# Reading a minibinder's interface with a putative nucleotidyltransferase

The target, a putative nucleotidyltransferase from Cyanophyceae: MSSLILSRQLQQTLKQLKQQLQNTYQDQLVNLILFGSQARGDAEPDSDVDILVILAKDVNPVAEIKHNNPLISGLSLETDQLINCIYLSEKDWHHLKTPLLQNIRKEGIFV

The starting minibinder, 88 residues long: QTYPPKSYRKLNILAEVDKGKLKVKKLKAFPDDPSKDKFKIELKDDKLKVTPTDKKADKFDNIKNFEVAIVKLPDGRILVFATSYAEQ

The target site includes a helical face running from Pro61 to Leu77, a strand from Ile83 to Ile86, and loops where Asp46, Asp48 and Asp80 lie near Leu82. The binder meets it mainly through strands 1, 2, 5 and 6. Every structure and effect on binding described here comes from computation, not experiment.

Each mutant is made from and compared with the running best, initially the starting design.

## The binder's strands across the site

What does tryptophan in place of Tyr8, on binder strand 1, do? Predicted affinity decreases. Tyr8 rests against the target's Pro61 and Ile65. The larger ring may fit poorly there, but the mutant has no reliable pose to confirm this.

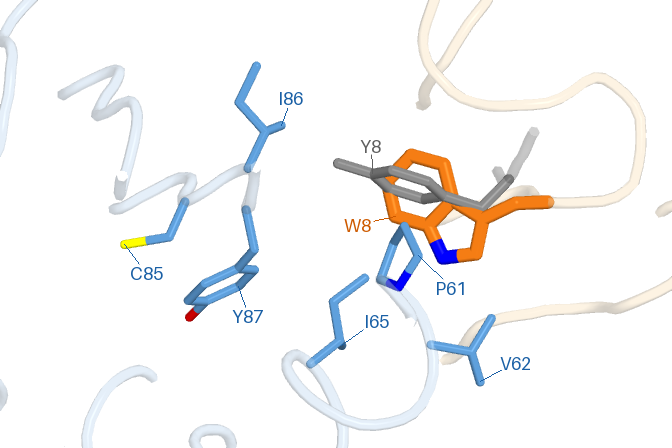
Tryptophan (orange) replaces binder Tyr8 (gray), with target residues including Pro61, Val62 and Ile65 in blue. Only one of the repeated predictions is pictured each time, with dashes for its possible hydrogen bonds; only those that persist from model to model count as bonds in the text.

How does the binder fare with arginine in place of loop residue Gln1 and, on strand 2, isoleucine in place of Lys26 and histidine in place of Phe30? It is predicted to bind far worse. Gln1 has no stable contact, but Lys26 hydrogen-bonds to the backbone of target Asp46, and Phe30 covers target Ile86 and Leu100. Both a polar and a hydrophobic contact are at risk, though the mutant's own contacts are uncertain.

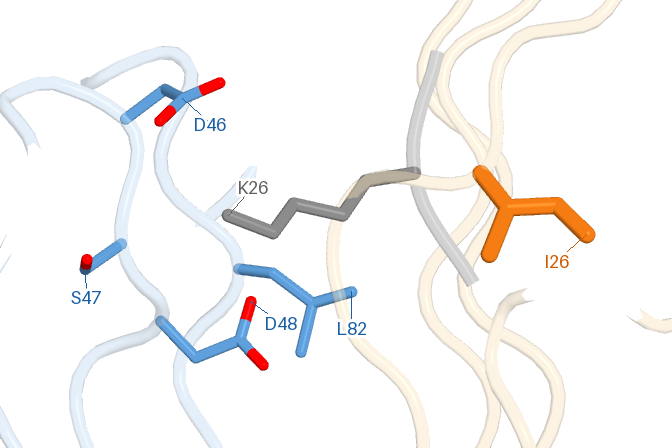
Isoleucine in place of Lys26, overlaid on the earlier pose near target Asp46, Asp48 and Leu82.

What about proline in place of Tyr85, on strand 6? This is predicted to be severely damaging. Tyr85 lies across the target's Val62, Ile65 and Lys66. Proline lacks both that broad ring and a backbone amide hydrogen, so it probably sacrifices packing and distorts the strand.

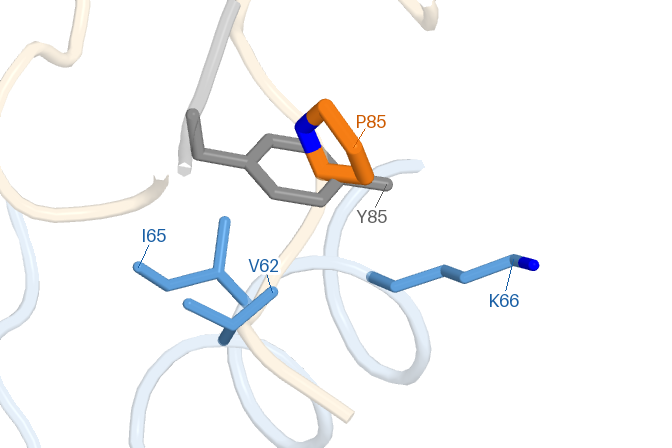
Proline in place of Tyr85, laid onto the earlier pose beside target Val62, Ile65 and Lys66.

On strand 1, what follows from tryptophan in place of Tyr8, arginine in place of Lys10 and methionine in place of Leu14? The combination is expected to hurt. Lys10 touches target Ile65 and hydrogen-bonds to Asn84 and the Cys85 backbone, while binder Leu14 only grazes the site. No dependable pose emerges, and since the tryptophan is unfavorable alone, the other substitutions cannot be judged.

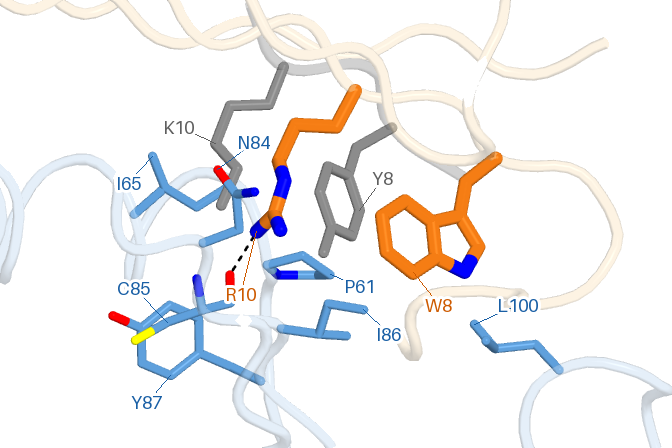
Arginine in place of Lys10 and tryptophan in place of Tyr8, near target Pro61, Ile65 and Asn84.

What does isoleucine in place of Lys26 do by itself? Predicted affinity decreases sharply. Lysine leans on target Leu82 while donating a hydrogen bond to the Asp46 backbone. Isoleucine offers only hydrocarbon, which likely suits this acidic loop poorly. This substitution could account for the earlier triple mutant containing it.

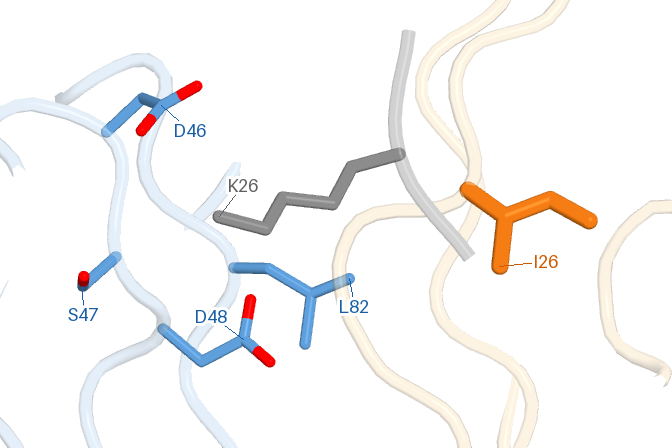
Isoleucine in place of Lys26, superimposed on the earlier pose by target Asp46, Ser47, Asp48 and Leu82.

How do phenylalanine in place of Tyr8, glutamate in place of Lys26 and tryptophan in place of Tyr85 combine? They are predicted to be strongly deleterious. Both positions facing the target helix stay aromatic, but glutamate brings negative charge toward target Asp46 and Asp48. Repulsion is plausible, although the substitutions are not separated and the pose is unresolved.

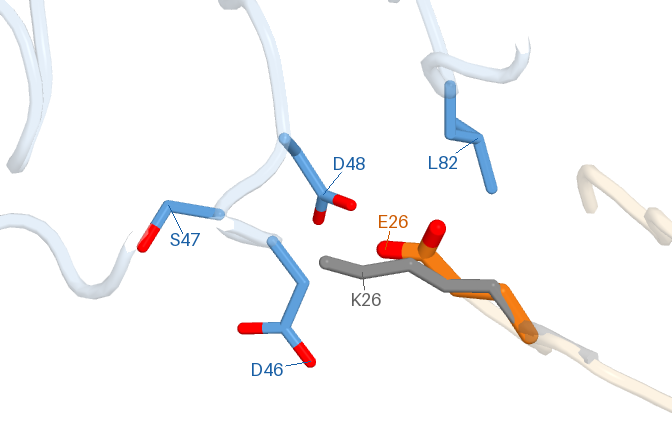
Glutamate in place of Lys26, set on the earlier pose near target Asp46, Asp48 and Leu82.

## The ends of the target helix

What happens with tyrosine in place of Leu14? The mutant is predicted to bind worse. Leu14 only brushes the target's Leu77, Asp80 and Gln81, so lost contacts explain little. There may be too little room for a rigid ring.

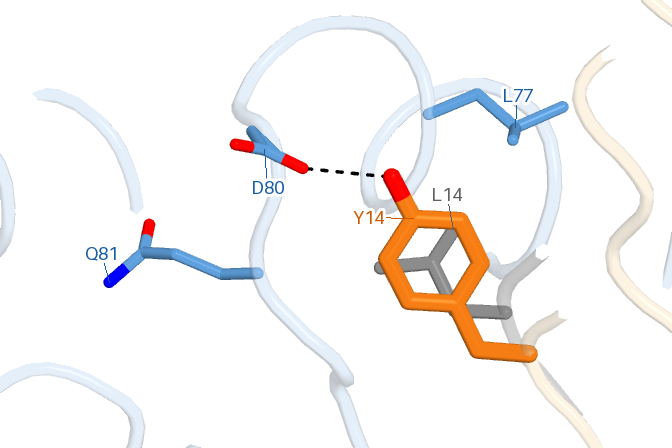
Tyrosine in place of Leu14, with target Leu77, Asp80 and Gln81.

What comes of valine in place of Tyr8, with tryptophan in place of both Val71 on strand 5 and Glu87 on strand 6? Predicted affinity decreases. Val71 ordinarily meets target Leu77, and Glu87 meets target Val62. The mutant cannot be placed reliably; lost aromatic packing at binder position 8 or crowding by either tryptophan could be responsible.

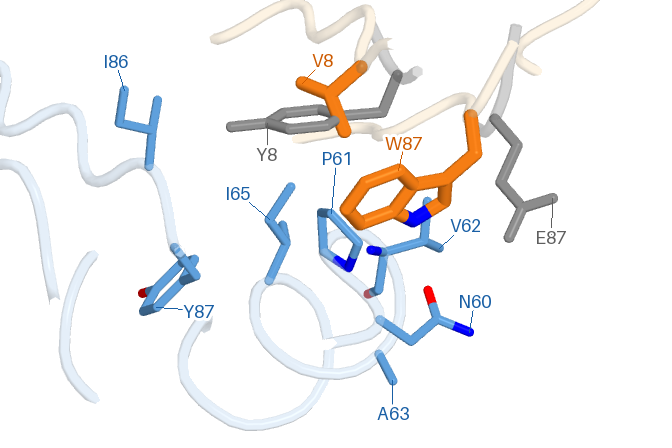
Valine in place of Tyr8 and tryptophan in place of Glu87, on the earlier pose near target Pro61, Val62 and Ile65.

How does glutamate in place of Lys25, on strand 2, affect the design? It is predicted to be deleterious. Lys25 forms a salt bridge with target Asp80, and reversing its charge presumably turns attraction into repulsion.

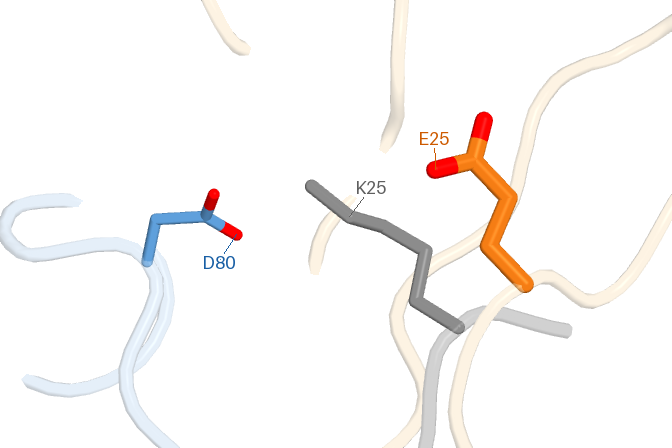
Glutamate in place of Lys25, overlaid on the earlier pose beside target Asp80.

And lysine in place of Glu87? This is predicted to be neutral, and the running best stays unchanged. The contact with target Val62 disappears and the binder shifts. Its Tyr8 leaves target Pro61 and Ile65, while its Lys10 trades Ile65 for packing against target Asn84 and salt bridges to Asp48 and Asp50. Gains and losses appear to cancel.

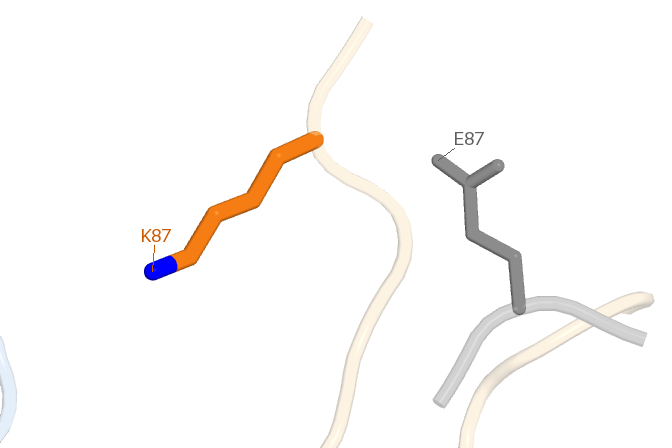
Lysine in place of Glu87, with the old binder laid onto the new pose and no target residue near enough to draw.

## The target strand and acidic loops

What results from isoleucine in place of Lys10, methionine in place of Leu14 and asparagine in place of Tyr85? The set is predicted to be damaging. Isoleucine cannot reproduce lysine's hydrogen bonds to target Asn84 and Cys85, and asparagine offers the target helix much less surface than tyrosine. Without a trustworthy pose, either loss remains a candidate.

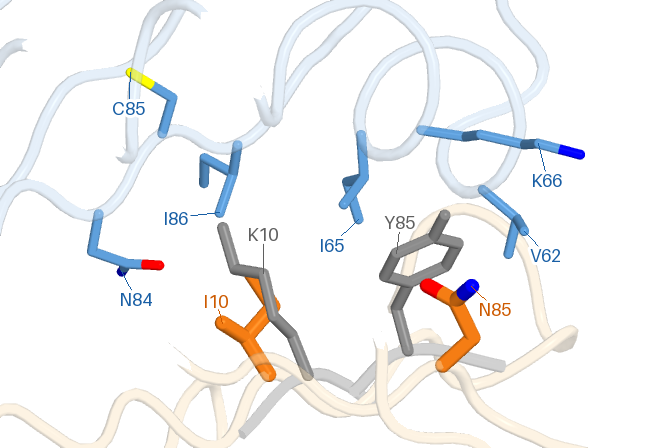
Isoleucine in place of Lys10 and asparagine in place of Tyr85, on the earlier pose near target Ile65, Asn84 and Cys85.

How does a mutant fare with isoleucine in place of Lys28 on strand 2, asparagine in place of Phe30 and serine in place of Val71? It is predicted to bind much worse. Lys28 pairs with target Asp48 and touches Leu82, while binder Phe30 and Val71 meet hydrophobic side chains. Removing charge from an acidic patch and adding polarity to oily ones probably mismatches both.

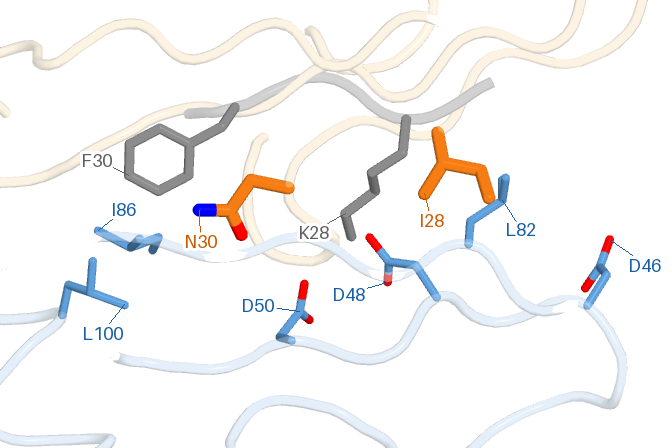
Isoleucine in place of Lys28 and asparagine in place of Phe30, near target Asp48, Leu82, Ile86 and Leu100.

What about asparagine in place of loop residue Thr2, arginine in place of Lys26 and histidine in place of Ala69 on strand 5? Predicted affinity increases, and all three enter the running best. Arg26 keeps lysine's contacts with target Asp46 and Leu82, adding a salt bridge to Asp80 and a hydrogen bond to its backbone. His69 packs against and hydrogen-bonds to target Ser73, which alanine hardly reaches. Asn2 skims target Pro99 and Leu100, and binder Tyr8 gains contact with target Val62. The new polar contacts plausibly help, but no single substitution can take the credit.

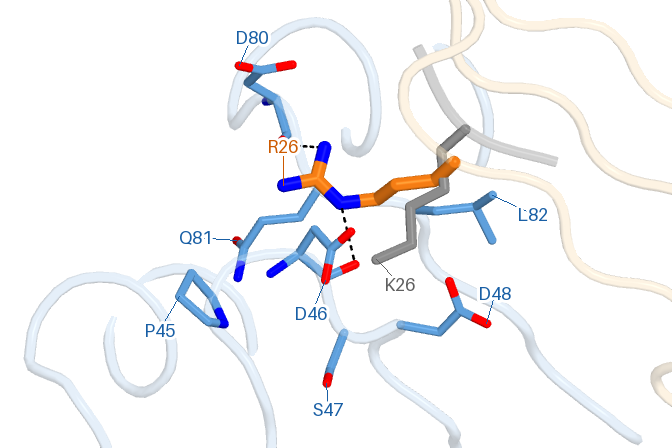
Arginine in place of Lys26, among target Asp46, Asp48, Asp80 and Leu82.

What happens with serine in place of loop residue Pro5 and leucine in place of both Lys28 and His69? This is expected to hurt badly. Pro5 scarcely reaches target Asp92, but Lys28 now bridges target Asp48 and Asp50, and His69 bonds to target Ser73. Leucine can supply neither polar interaction, a likely explanation, though the mutant's placement is uncertain.

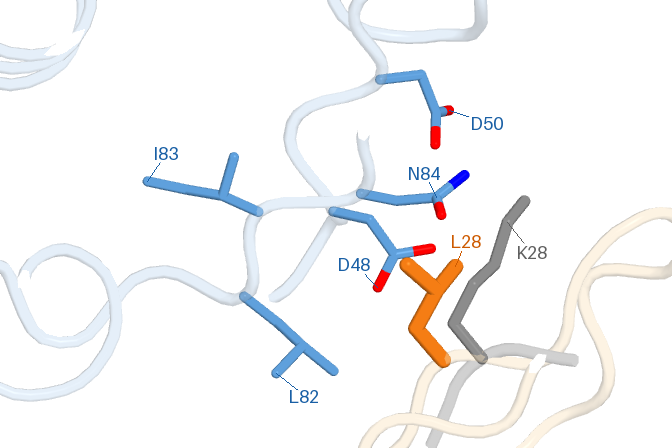
Leucine in place of Lys28, near target Asp48, Asp50, Leu82 and Asn84.

## Target Leu77 and the wider surface

What does alanine in place of Val71 do? It is predicted to be highly advantageous and is carried forward. Alanine still contacts target Leu77, while binder Leu14 gains packing against target Leu82 and binder Arg77 gains a salt bridge to target Asp80. A smaller nonpolar side chain may let the sheet settle closer. Serine is small too, but it is polar and appears only alongside other substitutions.

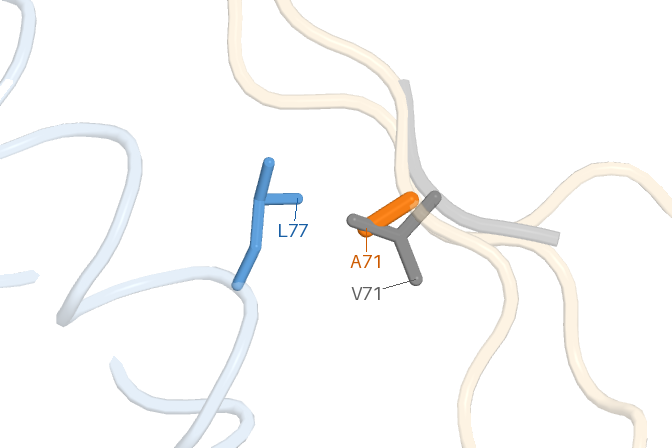
Alanine in place of Val71, beside target Leu77.

How do glutamine in place of Arg26, leucine in place of Lys28 and methionine in place of Ala86 on strand 6 fare? Predicted affinity decreases steeply. In the running best, Arg26 pairs with target Asp48 and Lys28 with target Asp50, while Ala86 only grazes target Val62. No convincing pose is found, and losing both positive charges is the likeliest cause.

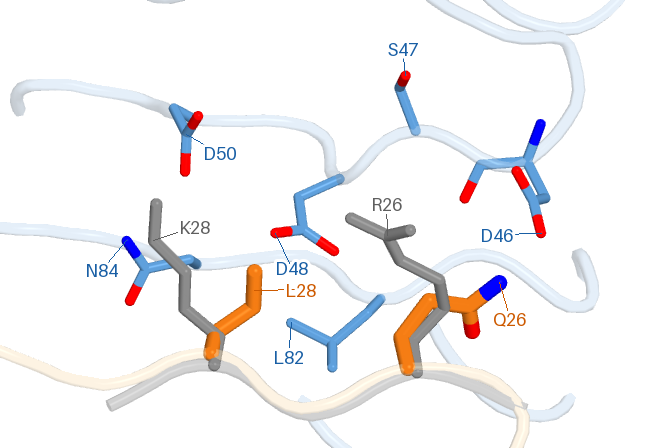
Glutamine in place of Arg26 and leucine in place of Lys28, on the earlier pose near target Asp46, Asp48 and Asp50.

What follows from lysine in place of Pro5 and glutamate in place of Lys56, in the binder's helix? The pair is predicted to be beneficial and joins the running best. Pro5 by now rests on target Asp92 and Leu96, whereas Lys5 makes no lasting contact, and neither does lysine or glutamate at binder position 56. The contacts do not explain the gain.

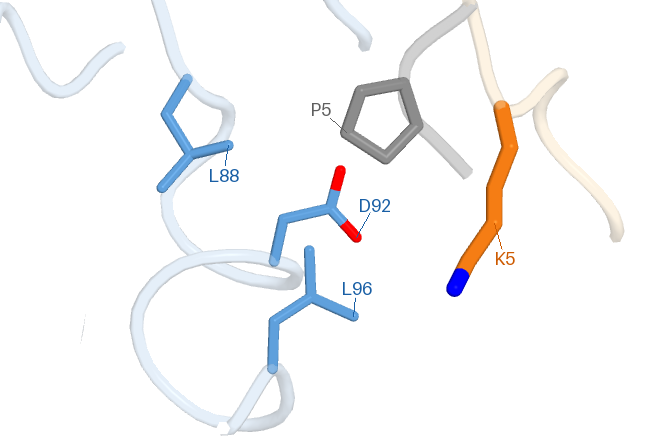
Lysine in place of Pro5, with target Leu88, Asp92 and Leu96.

On strand 6, what about arginine in place of Phe81 and alanine in place of Ser84? They are predicted to be tolerated, with no clear gain, and are not kept. Phe81 lies against target Ser73, Ser76 and Leu77. Arginine hydrogen-bonds to the target's Asn69, Ser73, Ser76 and Ile83 backbone, and packs against Ile72, Ser73, Leu77 and Leu82. Binder Lys28 loses contact with target Leu82, and binder position 84 has no steady partner either way. The cost of burying a charge may offset the added bonds.

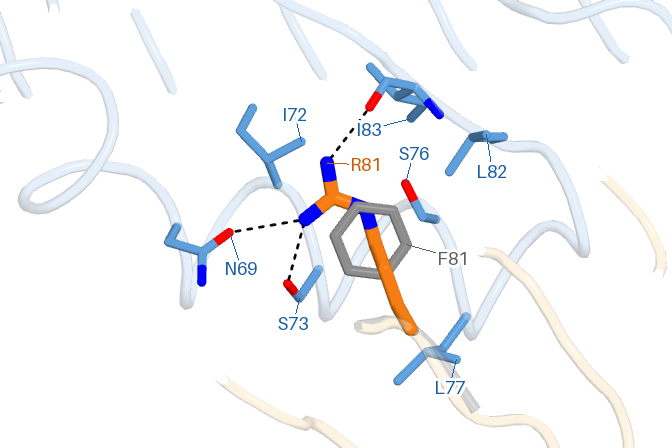
Arginine in place of Phe81, among target Asn69, Ser73, Ser76, Leu77 and Ile83.

## The whole interface

The best design overall carries Asn2, Lys5, Arg26, Glu56, His69 and Ala71, and is predicted to bind far better than the start, with a confidently modelled interface.

Its sequence: QNYPKKSYRKLNILAEVDKGKLKVKRLKAFPDDPSKDKFKIELKDDKLKVTPTDKEADKFDNIKNFEVHIAKLPDGRILVFATSYAEQ

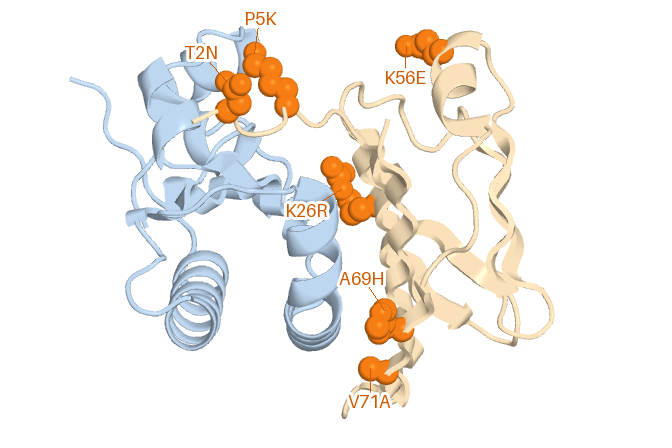
The final complex, with the target pale blue, the binder pale orange and side chains that differ from the start as orange spheres.

The predictions favor positive charge facing the target's acidic residues. Binder Lys25 and Arg77 pair with target Asp80, Arg26 with target Asp48, and Lys28 with target Asp50. Single substitutions support this preference at binder positions 25 and 26, while the evidence for 28 comes from combinations. Along the target strand, the favored design keeps Lys10 as a hydrogen-bond donor and Phe30 as hydrophobic cover.

Against the target helix, the predictions favor the aromatic Tyr8 and Tyr85, a small alanine at binder position 71, and possibly a hydrogen-bonding histidine at 69. Binder positions 81 and 87 appear more permissive. They disfavor an acid at 25, loss of positive charge at 26 or 28, bulkier rings at 8 or 14, and proline in the strand at 85.